A binder for this site on a bacterial nucleotidyltransferase had to cover a chemically mixed surface, formed mostly by helices, where exposed aromatic and aliphatic side chains lay among amides and charges of both signs. Shielding nonpolar groups from water is generally favorable, but burying their polar neighbors is costly unless they find new partners.

The target sequence was: MKLDTSSLSNAINSLEKAINYSKEHFASHPNDGIGLEVIRAGVIQNFEFTYEICWKMIKRWLDNNYSESYTIGFSRRQIFRAGAENLLIKDFELWLTFHELRNKTSHTYDPEIAEEIYNQAENFLREAELLLSSLEARND

The starting design, a helical minibinder of 74 residues, was: DIDDEYERFFLFQIDALSNFLENIENDEEDDAEMRRIARRFLRFLRPFFEKFAGFSPETQEAFRSFIKRFDEEQ

The two are predicted to dock like this:
């Protein structure tokens, strides 16, 4: 059964638009404190949604490629390691950084954590795009 | 205008959130975390929406409709 990658593709598109909007907004309004709170929260929300879809797509690919129950009981770390071993992702350590940041968002929009995620958002976007390409290339 | 930029961003985020949630309705375990993300974001937005009382009627209705959808799913 071929994977349906449309939800990942849509999430990536939304994240990219949020990042681009943020960059354009702060280029025009560099001292906008209200925008810092609201627009960054929007980028973080898109990061959170896209991150959840990414690991689920890796999990589904692994189960399709090995066996239906292959990833039962896997932690996120184990999912990303298996994804790297199967060449779905290339930079395992960077995905562990994304995992760590995602865990921190459960503590609301803490300004220090929000800044970390915002600074990593373009790196994450690029990695999510590479994952999508890998999944599409192997979707037979 | 900066207020217009905020309004467009709110609408974009509500639309993005709607699209995201439409794609997860068939998997209850996976749905729980994604719904938690959505609820936290909307709770964060609520005081900003109230602060920006000048948003157009269309934007106010979009936000209220989306919140009502979540209340029905509670």
């Amino acid at each position: 059964m071929k994977l349906d990658t449309s939800s990942l593709s849509n999430a990536i598109n939304s994240l990219e638009k949020a990042i681009n909007y943020s960059k354009e907004h702060f280029a025009s309004h560099p001292n906008d404190g209200i925008g810092l709170e609201v627009i960054r929260a929007g980028v973080i929300q898109n990061f959170e949604f896209t991150y959840e879809i990414c690991w689920k797509m890796i999990k589904r690919w692994l189960d399709n490629n090995y066996s239906e129950s292959y990833t039962i009981g896997f932690s996120r770390r184990q999912i990303f390691r298996a994804g790297a071993e199967n060449l779905l992702i290339k930079d395992f350590e960077l995905w562990l950084t994304f995992h760590e940041l995602r865990n921190k968002t459960s503590h609301t929009y803490d300004p220090e954590i929000a800044e970390e995620i915002y600074n990593q958002a373009e790196n994450f976007l690029r990695e999510a795009e590479l994952l999508l390409s890998s999944l599409e290339a192997r979707n037979d | 205008d900066i207020d217009d930029e905020y309004e467009r961003f709110f609408l974009f985020q509500i639309d993005a959130l709607s699209n995201f949630l439409e794609n997860i309705e068939n998997d209850e375990e996976d749905d729980a975390e994604m719904r938690r993300i959505a609820r936290r974001f909307l709770r964060f937005l609520r005081p900003f929406f109230e602060k920006f009382a000048g948003f157009s009627p269309e934007t106010q209705e979009a936000f209220r409709s989306f919140i009502k959808r979540f209340d029905e799913e509670q």

All complexes were modeled, and the effects on binding were predicted from those models rather than measured. Initially, the binder's first helix ran from target His25 and His29 past Gly42 to Phe49 and Ile53, and its second helix returned from target Lys56 and Arg102 toward Val38. Each mutant was made from and compared with the parent sequence, meaning the best design up to that point.

The mutant F9L/L17Y/F44L/F52M was predicted to impair binding severely. Binder Leu9 kept target Tyr21 and Ile39 but exchanged Gly42 for Val38, while Leu44 lost target Glu37 and Met52 let go of target Ile34. Binder Tyr17 added a contact with target Gln45. Removing three aromatic rings probably thinned the nonpolar interface, although no single substitution could be blamed.

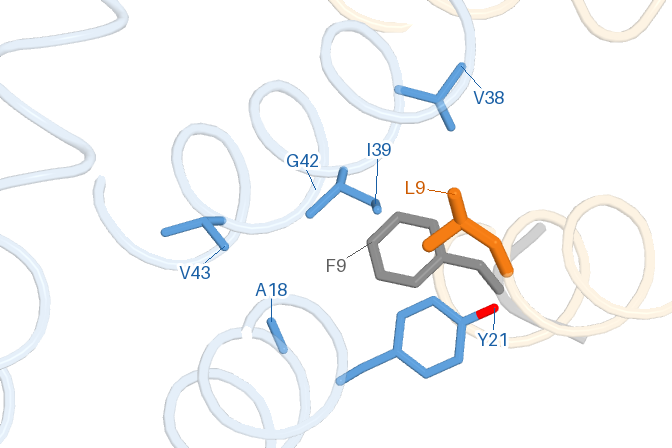
F9L beside target Tyr21, Val38, Ile39 and Gly42, with the old side chain in gray, the new one in orange and target residues in blue. The close-ups each come from a single predicted structure, whose polar contacts are dashed; some don't hold up in repeat predictions, and the text doesn't count them.

E5K/Q13W/F41Y/F44Q was disfavored by the calculation. In the second helix, Tyr41 gained a hydrogen bond to target Glu48, but Gln44 only grazed target Ala41, where phenylalanine had also reached Glu37 and Tyr109. In the first, Lys5 lost the hydrogen bond to target His25, and Trp13 bonded to target Gln45 in place of Asn46 and the Gly42 backbone. The new bonds apparently did not repay these losses.

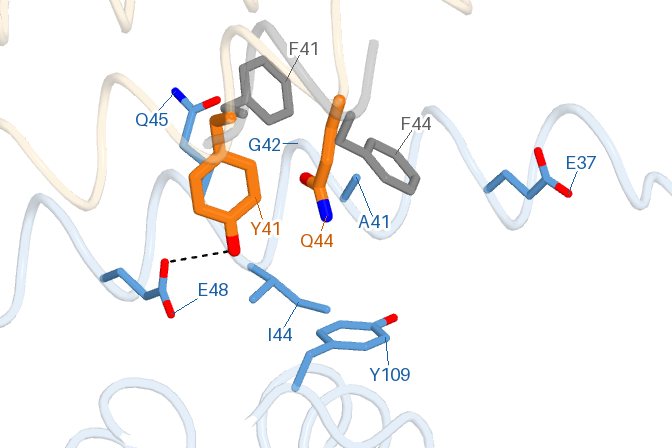
F41Y and F44Q with target Glu37, Ala41, Gln45, Glu48 and Tyr109.

With L17G/D30Q, predicted binding was essentially unchanged, and the parent sequence was retained. Binder Gly17 hardly reached target Phe49, and Gln30, in the loop, stayed against target Lys56 without the former backbone hydrogen bond. New salt bridges from binder Asp27 and Glu29 to that lysine may have compensated. Leucine at position 17 thus seemed dispensable in this setting.

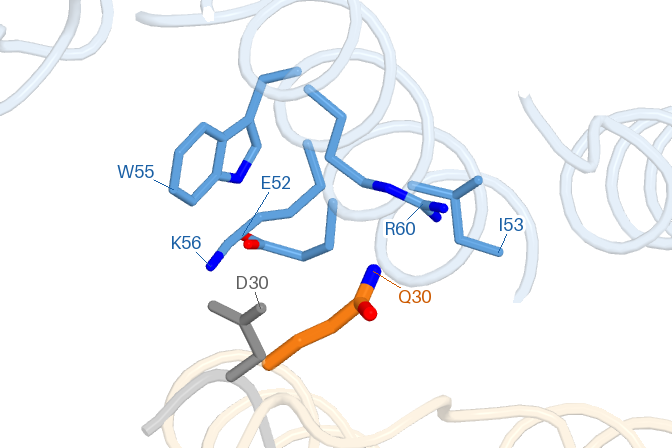
D30Q near target Glu52, Trp55, Lys56 and Arg60.

The substitutions I2L/E5D/D30P/M34S were together predicted to impair binding. Binder Asp5, one methylene shorter than glutamate, no longer hydrogen-bonded to target His25 and His29, and Leu2 retained only the latter histidine. Binder Pro30 lost target Lys56, although Ser34 formed a hydrogen bond to it. A looser hold at the start of the first helix was one plausible cause.

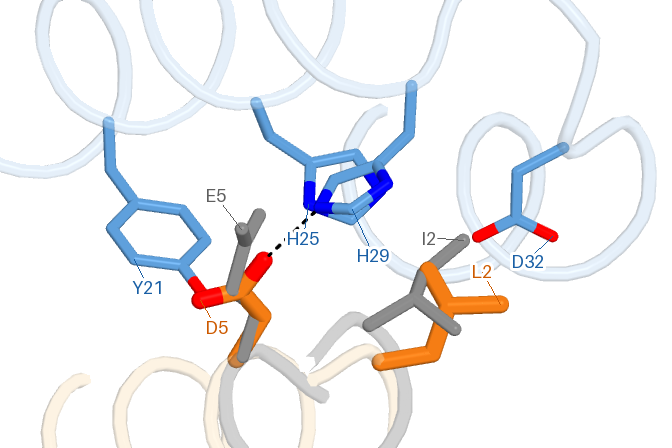
I2L and E5D with target Tyr21, His25, His29 and Asp32.

F10P/L17I was strongly disfavored. Binder Ile17 lay against target Phe49 as leucine had, whereas Pro10 gave up the contact with target Val38. Proline lacks the amide hydrogen needed within a helix, so it may have distorted the first helix, consistent with the packing also lost by binder Ile2 and Phe12.

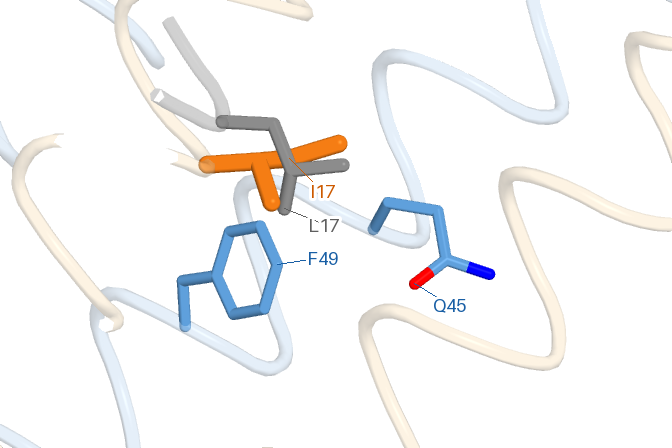
L17I beside target Gln45 and Phe49.

For F9N/F12Y/I37E/F44Y, the calculation predicted impaired binding. Binder Asn9 lost target Ile39 and Gly42, and Tyr12 shifted onto target Tyr21. Binder Glu37 formed a salt bridge with target Arg102 but also approached the like-charged Glu48. Polar groups at formerly nonpolar positions 9 and 37 may have outweighed a new hydrogen bond from binder Tyr44 to the backbone of target Glu37.

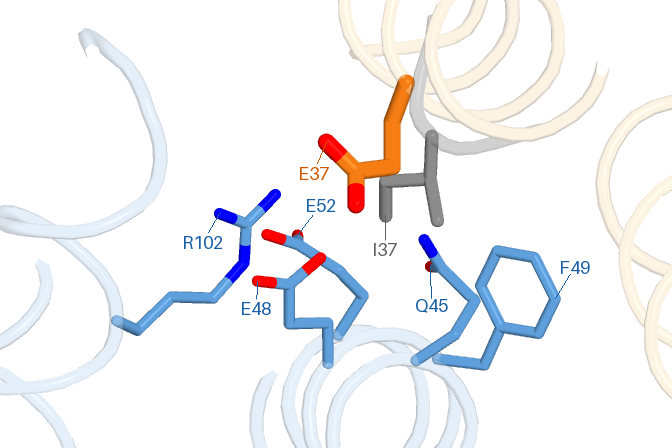
I37E among target Glu48, Phe49, Glu52 and Arg102.

The single substitution K51R was neutral in the calculation and was not carried forward. Neither lysine nor arginine at this position, late in the second helix, made a lasting contact with the target, and the exchange preserved the positive charge.

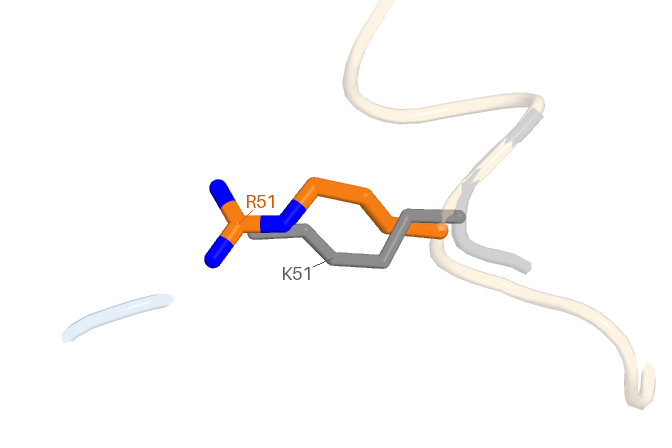
K51R, with no target residue near enough to be drawn.

F41S was predicted to improve binding, and this mutant became the parent sequence. Phenylalanine in the middle of the second helix had rested on target Ala41, Gly42 and Gln45; serine instead hydrogen-bonded to Gln45 and touched Phe49. Binder Gln13 also bonded to target Gln45, and binder Asp27 and Glu29 paired with target Lys56, although some packing was lost elsewhere. Removing the bulky ring probably let the binder settle differently around the target's polar amide.

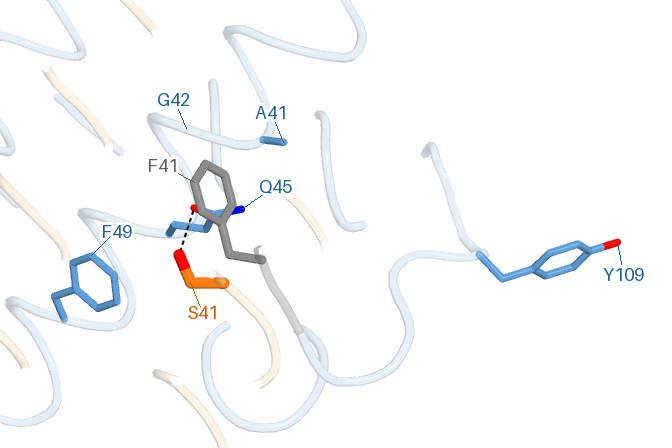
F41S with target Ala41, Gly42, Gln45 and Phe49.

On that background, F12M/F44Y was favored by the calculation, and both substitutions were kept. Binder Phe44 had by then been only brushing target Gln45, whereas tyrosine lay across Val38, Ala41, Gly42 and Gln45 and hydrogen-bonded to the Val38 backbone. Binder Met12 held target Lys17 and Tyr21 but released Ser14 and Ala18. Tyrosine, offering both a flat ring and a hydroxyl to an accessible stretch of backbone, seemed well suited here, but its effect was not separated from that of methionine.

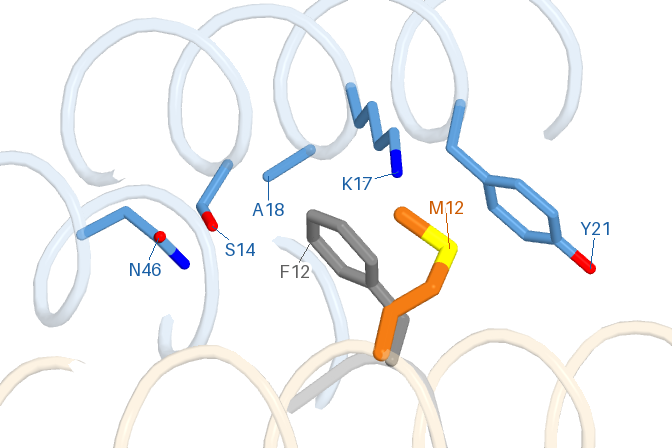
F12M beside target Ser14, Lys17, Ala18 and Tyr21.

Impaired binding was the prediction for Q13L/F48L. Binder Leu13 still touched target Gly42 but could not reproduce the glutamine's hydrogen bond to Asn46, while binder Leu48 remained on target Val38. Leaving the target's asparagine without its partner was a likely cost, though the smaller side chain at position 48 may also have contributed.

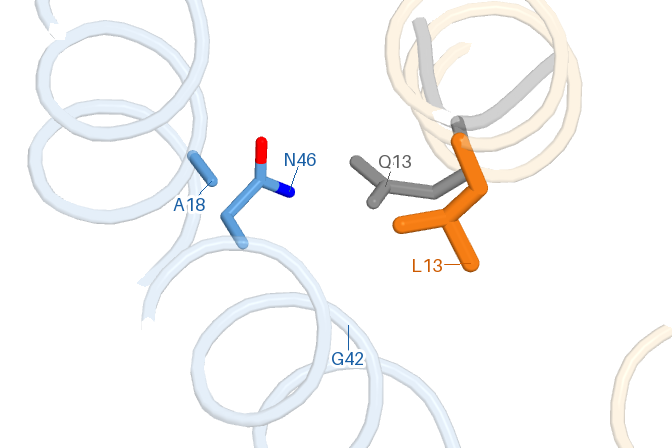
Q13L with target Ala18, Gly42 and Asn46.

Y6L/Q13R/L17M/F52Y was heavily disfavored. Binder Tyr6 had hydrogen-bonded to target Asp32 while nestling among His25, Ile34, Val38 and Ile39, and leucine made only glancing contacts there. Binder Arg13 bonded to target Gln45 instead of Asn46, Tyr52 largely withdrew from target Ile34, and Met17 stayed on target Phe49. The loss at position 6 was the most conspicuous, though its share of the effect was unknown.

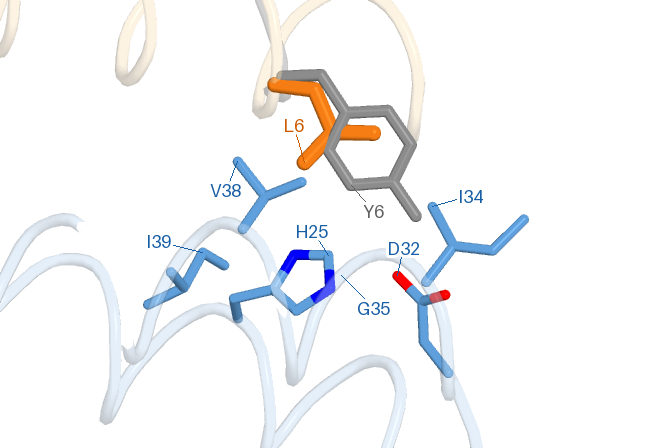
Y6L among target His25, Asp32, Ile34, Val38 and Ile39.

The pair E5P/I37L was predicted to impair binding greatly. Binder Pro5 retained a backbone hydrogen bond to target Tyr21 but lost those to His25 and His29, and binder Ile2 also left both histidines. Leu37 kept all the isoleucine's partners and added target Glu48. The contacts therefore suggested that the damage lay at the start of the first helix.

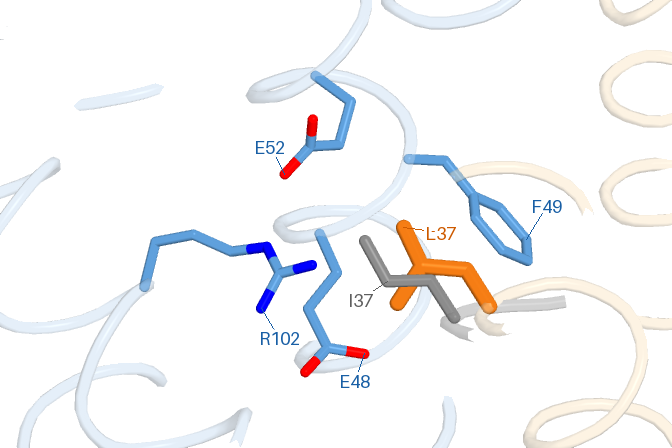
I37L with target Glu48, Phe49, Glu52 and Arg102.

When S41E/K51N was introduced, the calculation disfavored it by a wide margin. Binder Glu41 touched target Gln45 and Phe49 but brought its carboxylate close to Glu48. Binder Lys51, which in this parent sequence formed a salt bridge with target Glu37, gave way to an asparagine with no persistent contact. Both substitutions made the second helix more negative opposite acidic target residues, which probably accounted for the penalty.

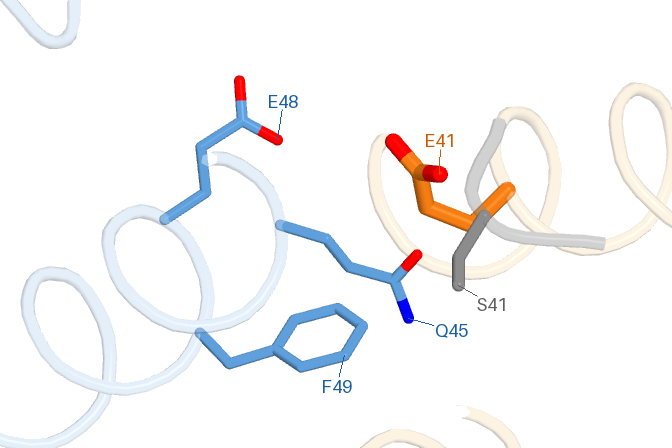
S41E beside target Gln45, Glu48 and Phe49.

I2L/N23A/K51R/E72A was predicted to improve binding and was adopted as the parent sequence. Binder Arg51 kept the salt bridge to target Glu37 and added packing against Ile34. Leu2 held target His29 but not His25, Ala23 touched target Ile53 as asparagine had, and position 72, in the third helix, remained out of contact. These modest differences did not clearly explain the gain, and K51R alone had been neutral on the starting design.

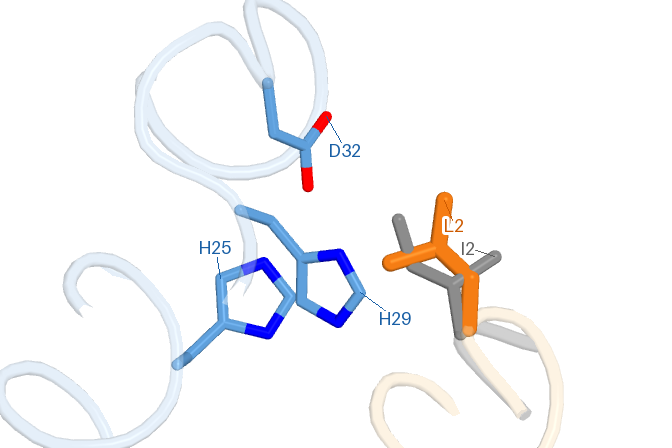
I2L near target His25, His29 and Asp32.

I37L by itself left predicted binding about the same and was not retained. The leucine stayed on target Phe49 and exchanged Glu52 and Arg102 for Glu48, so either aliphatic isomer appeared adequate. Although the background had changed, this result strengthened the inference that proline had caused the earlier decline with E5P/I37L.

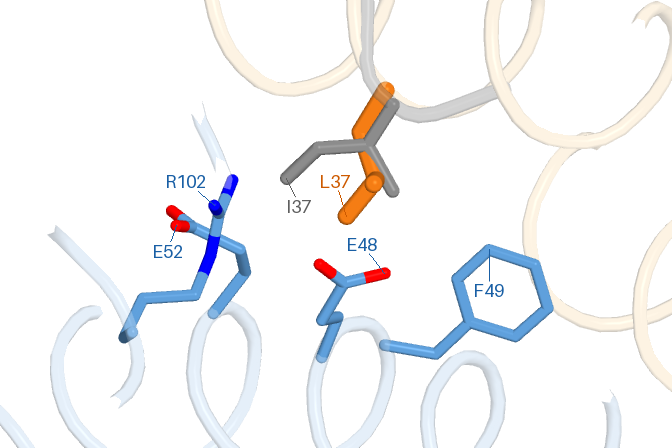
I37L alongside target Glu48, Phe49, Glu52 and Arg102.

The combination F9I/Q13S/F20W/Y44K was disfavored by the calculation. Binder Ile9 lost target Ala18 and Gly42 while gaining Val38, and Ser13 fell short of target Asn46. Binder Trp20 kept target Phe49 but moved from Ile53 toward Gln45 and Asn46. Lys44 touched only target Ala41, without the tyrosine's bond to the backbone. With so much of the central interface altered, the cost could not be apportioned.

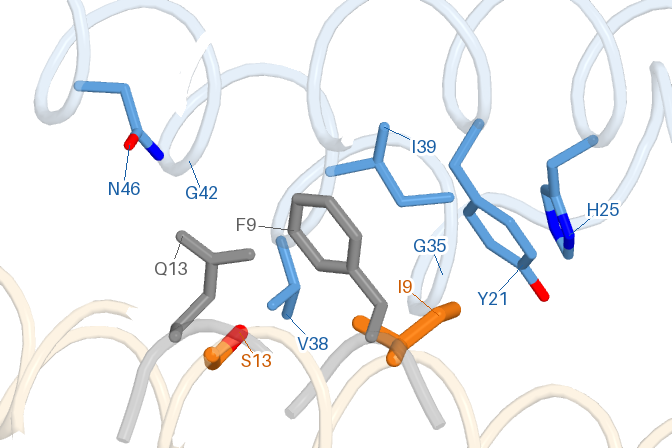
F9I and Q13S with target Tyr21, Val38, Ile39, Gly42 and Asn46.

F49Y made no appreciable difference to predicted binding, so the parent sequence stood. The binder's own Phe49, in the second helix, had no sustained contact with the target, and adding a hydroxyl created none.

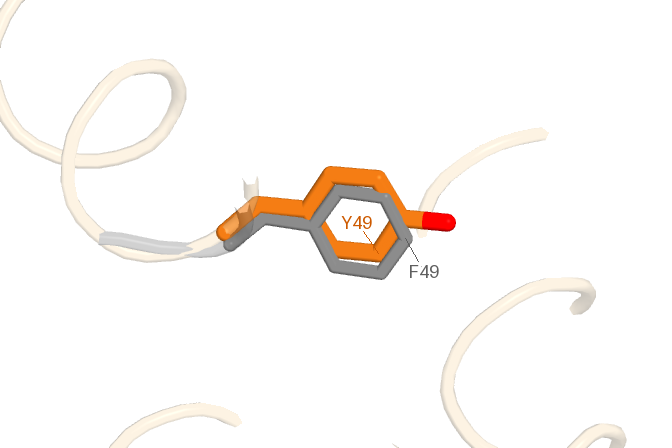
F49Y in the binder, with no target residue within drawing distance.

F20L was predicted to impair binding sharply. Binder Phe20, in the first helix, had spanned target Phe49 and Ile53, whereas leucine reached only Phe49, and binder Ala23 also parted from Ile53. Because this substitution stood alone, the effect could be assigned to it. Hydrophobicity was evidently insufficient, and the reach and flat face of the ring probably mattered.

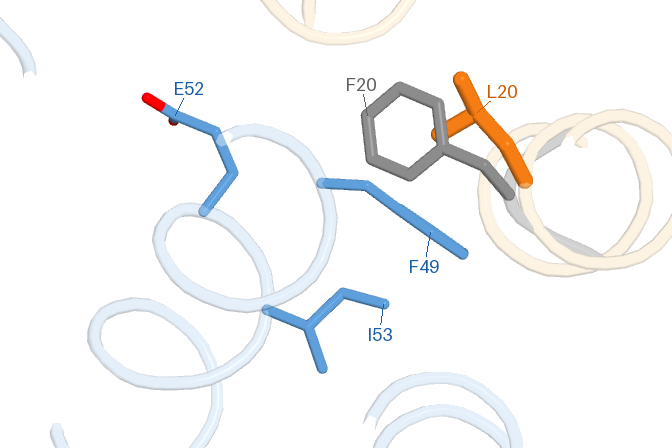
F20L beside target Phe49, Glu52 and Ile53.

The best design overall therefore carried I2L/F12M/N23A/F41S/F44Y/K51R/E72A. It was strongly favored over the starting design by the calculation, and its interface was modeled with confidence.

Its sequence was: DLDDEYERFFLMQIDALSNFLEAIENDEEDDAEMRRIARRSLRYLRPFFERFAGFSPETQEAFRSFIKRFDAEQ

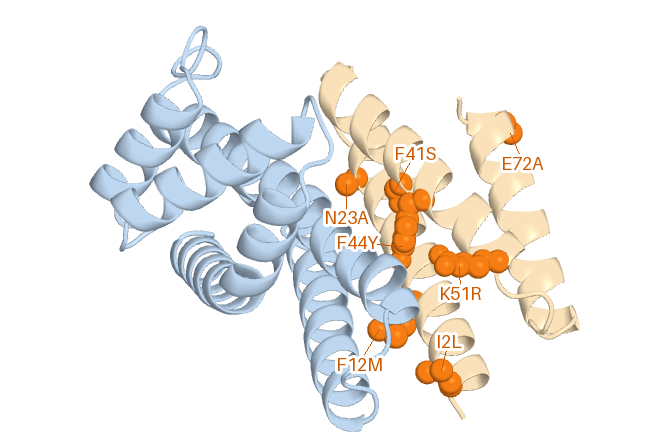
The whole final complex, with the target in pale blue, the binder in pale orange and side chains that differ from the start as orange spheres.

Taken together, the predictions favored a binder that laid aromatic side chains along the target's nonpolar surface and supplied partners for the polar groups between them. The clearest evidence supported phenylalanine at binder position 20, covering target Phe49 and Ile53, and a small, neutral, polar residue at position 41, beside target Gln45. Evidence from combined substitutions supported binder Tyr6 against target Asp32 and Ile39, Phe9 between target Tyr21 and Gly42, and Tyr44 at the backbone of target Val38. It also pointed to hydrogen-bonding side chains of suitable length, namely Glu5 for target His25 and His29, and Gln13 for target Asn46.

Around this core, the favored models had an aliphatic residue at binder position 37, a basic residue at position 51 facing target Glu37, and acidic loop residues facing target Lys56. The predictions argued against proline in the first helix, shrinking the rings at binder positions 6, 9, 20 and 44, and placing carboxylates at positions 37 or 41 near target Glu48. They did not favor bulk everywhere, since trading phenylalanine for a smaller residue was costly at position 20 but beneficial at position 41.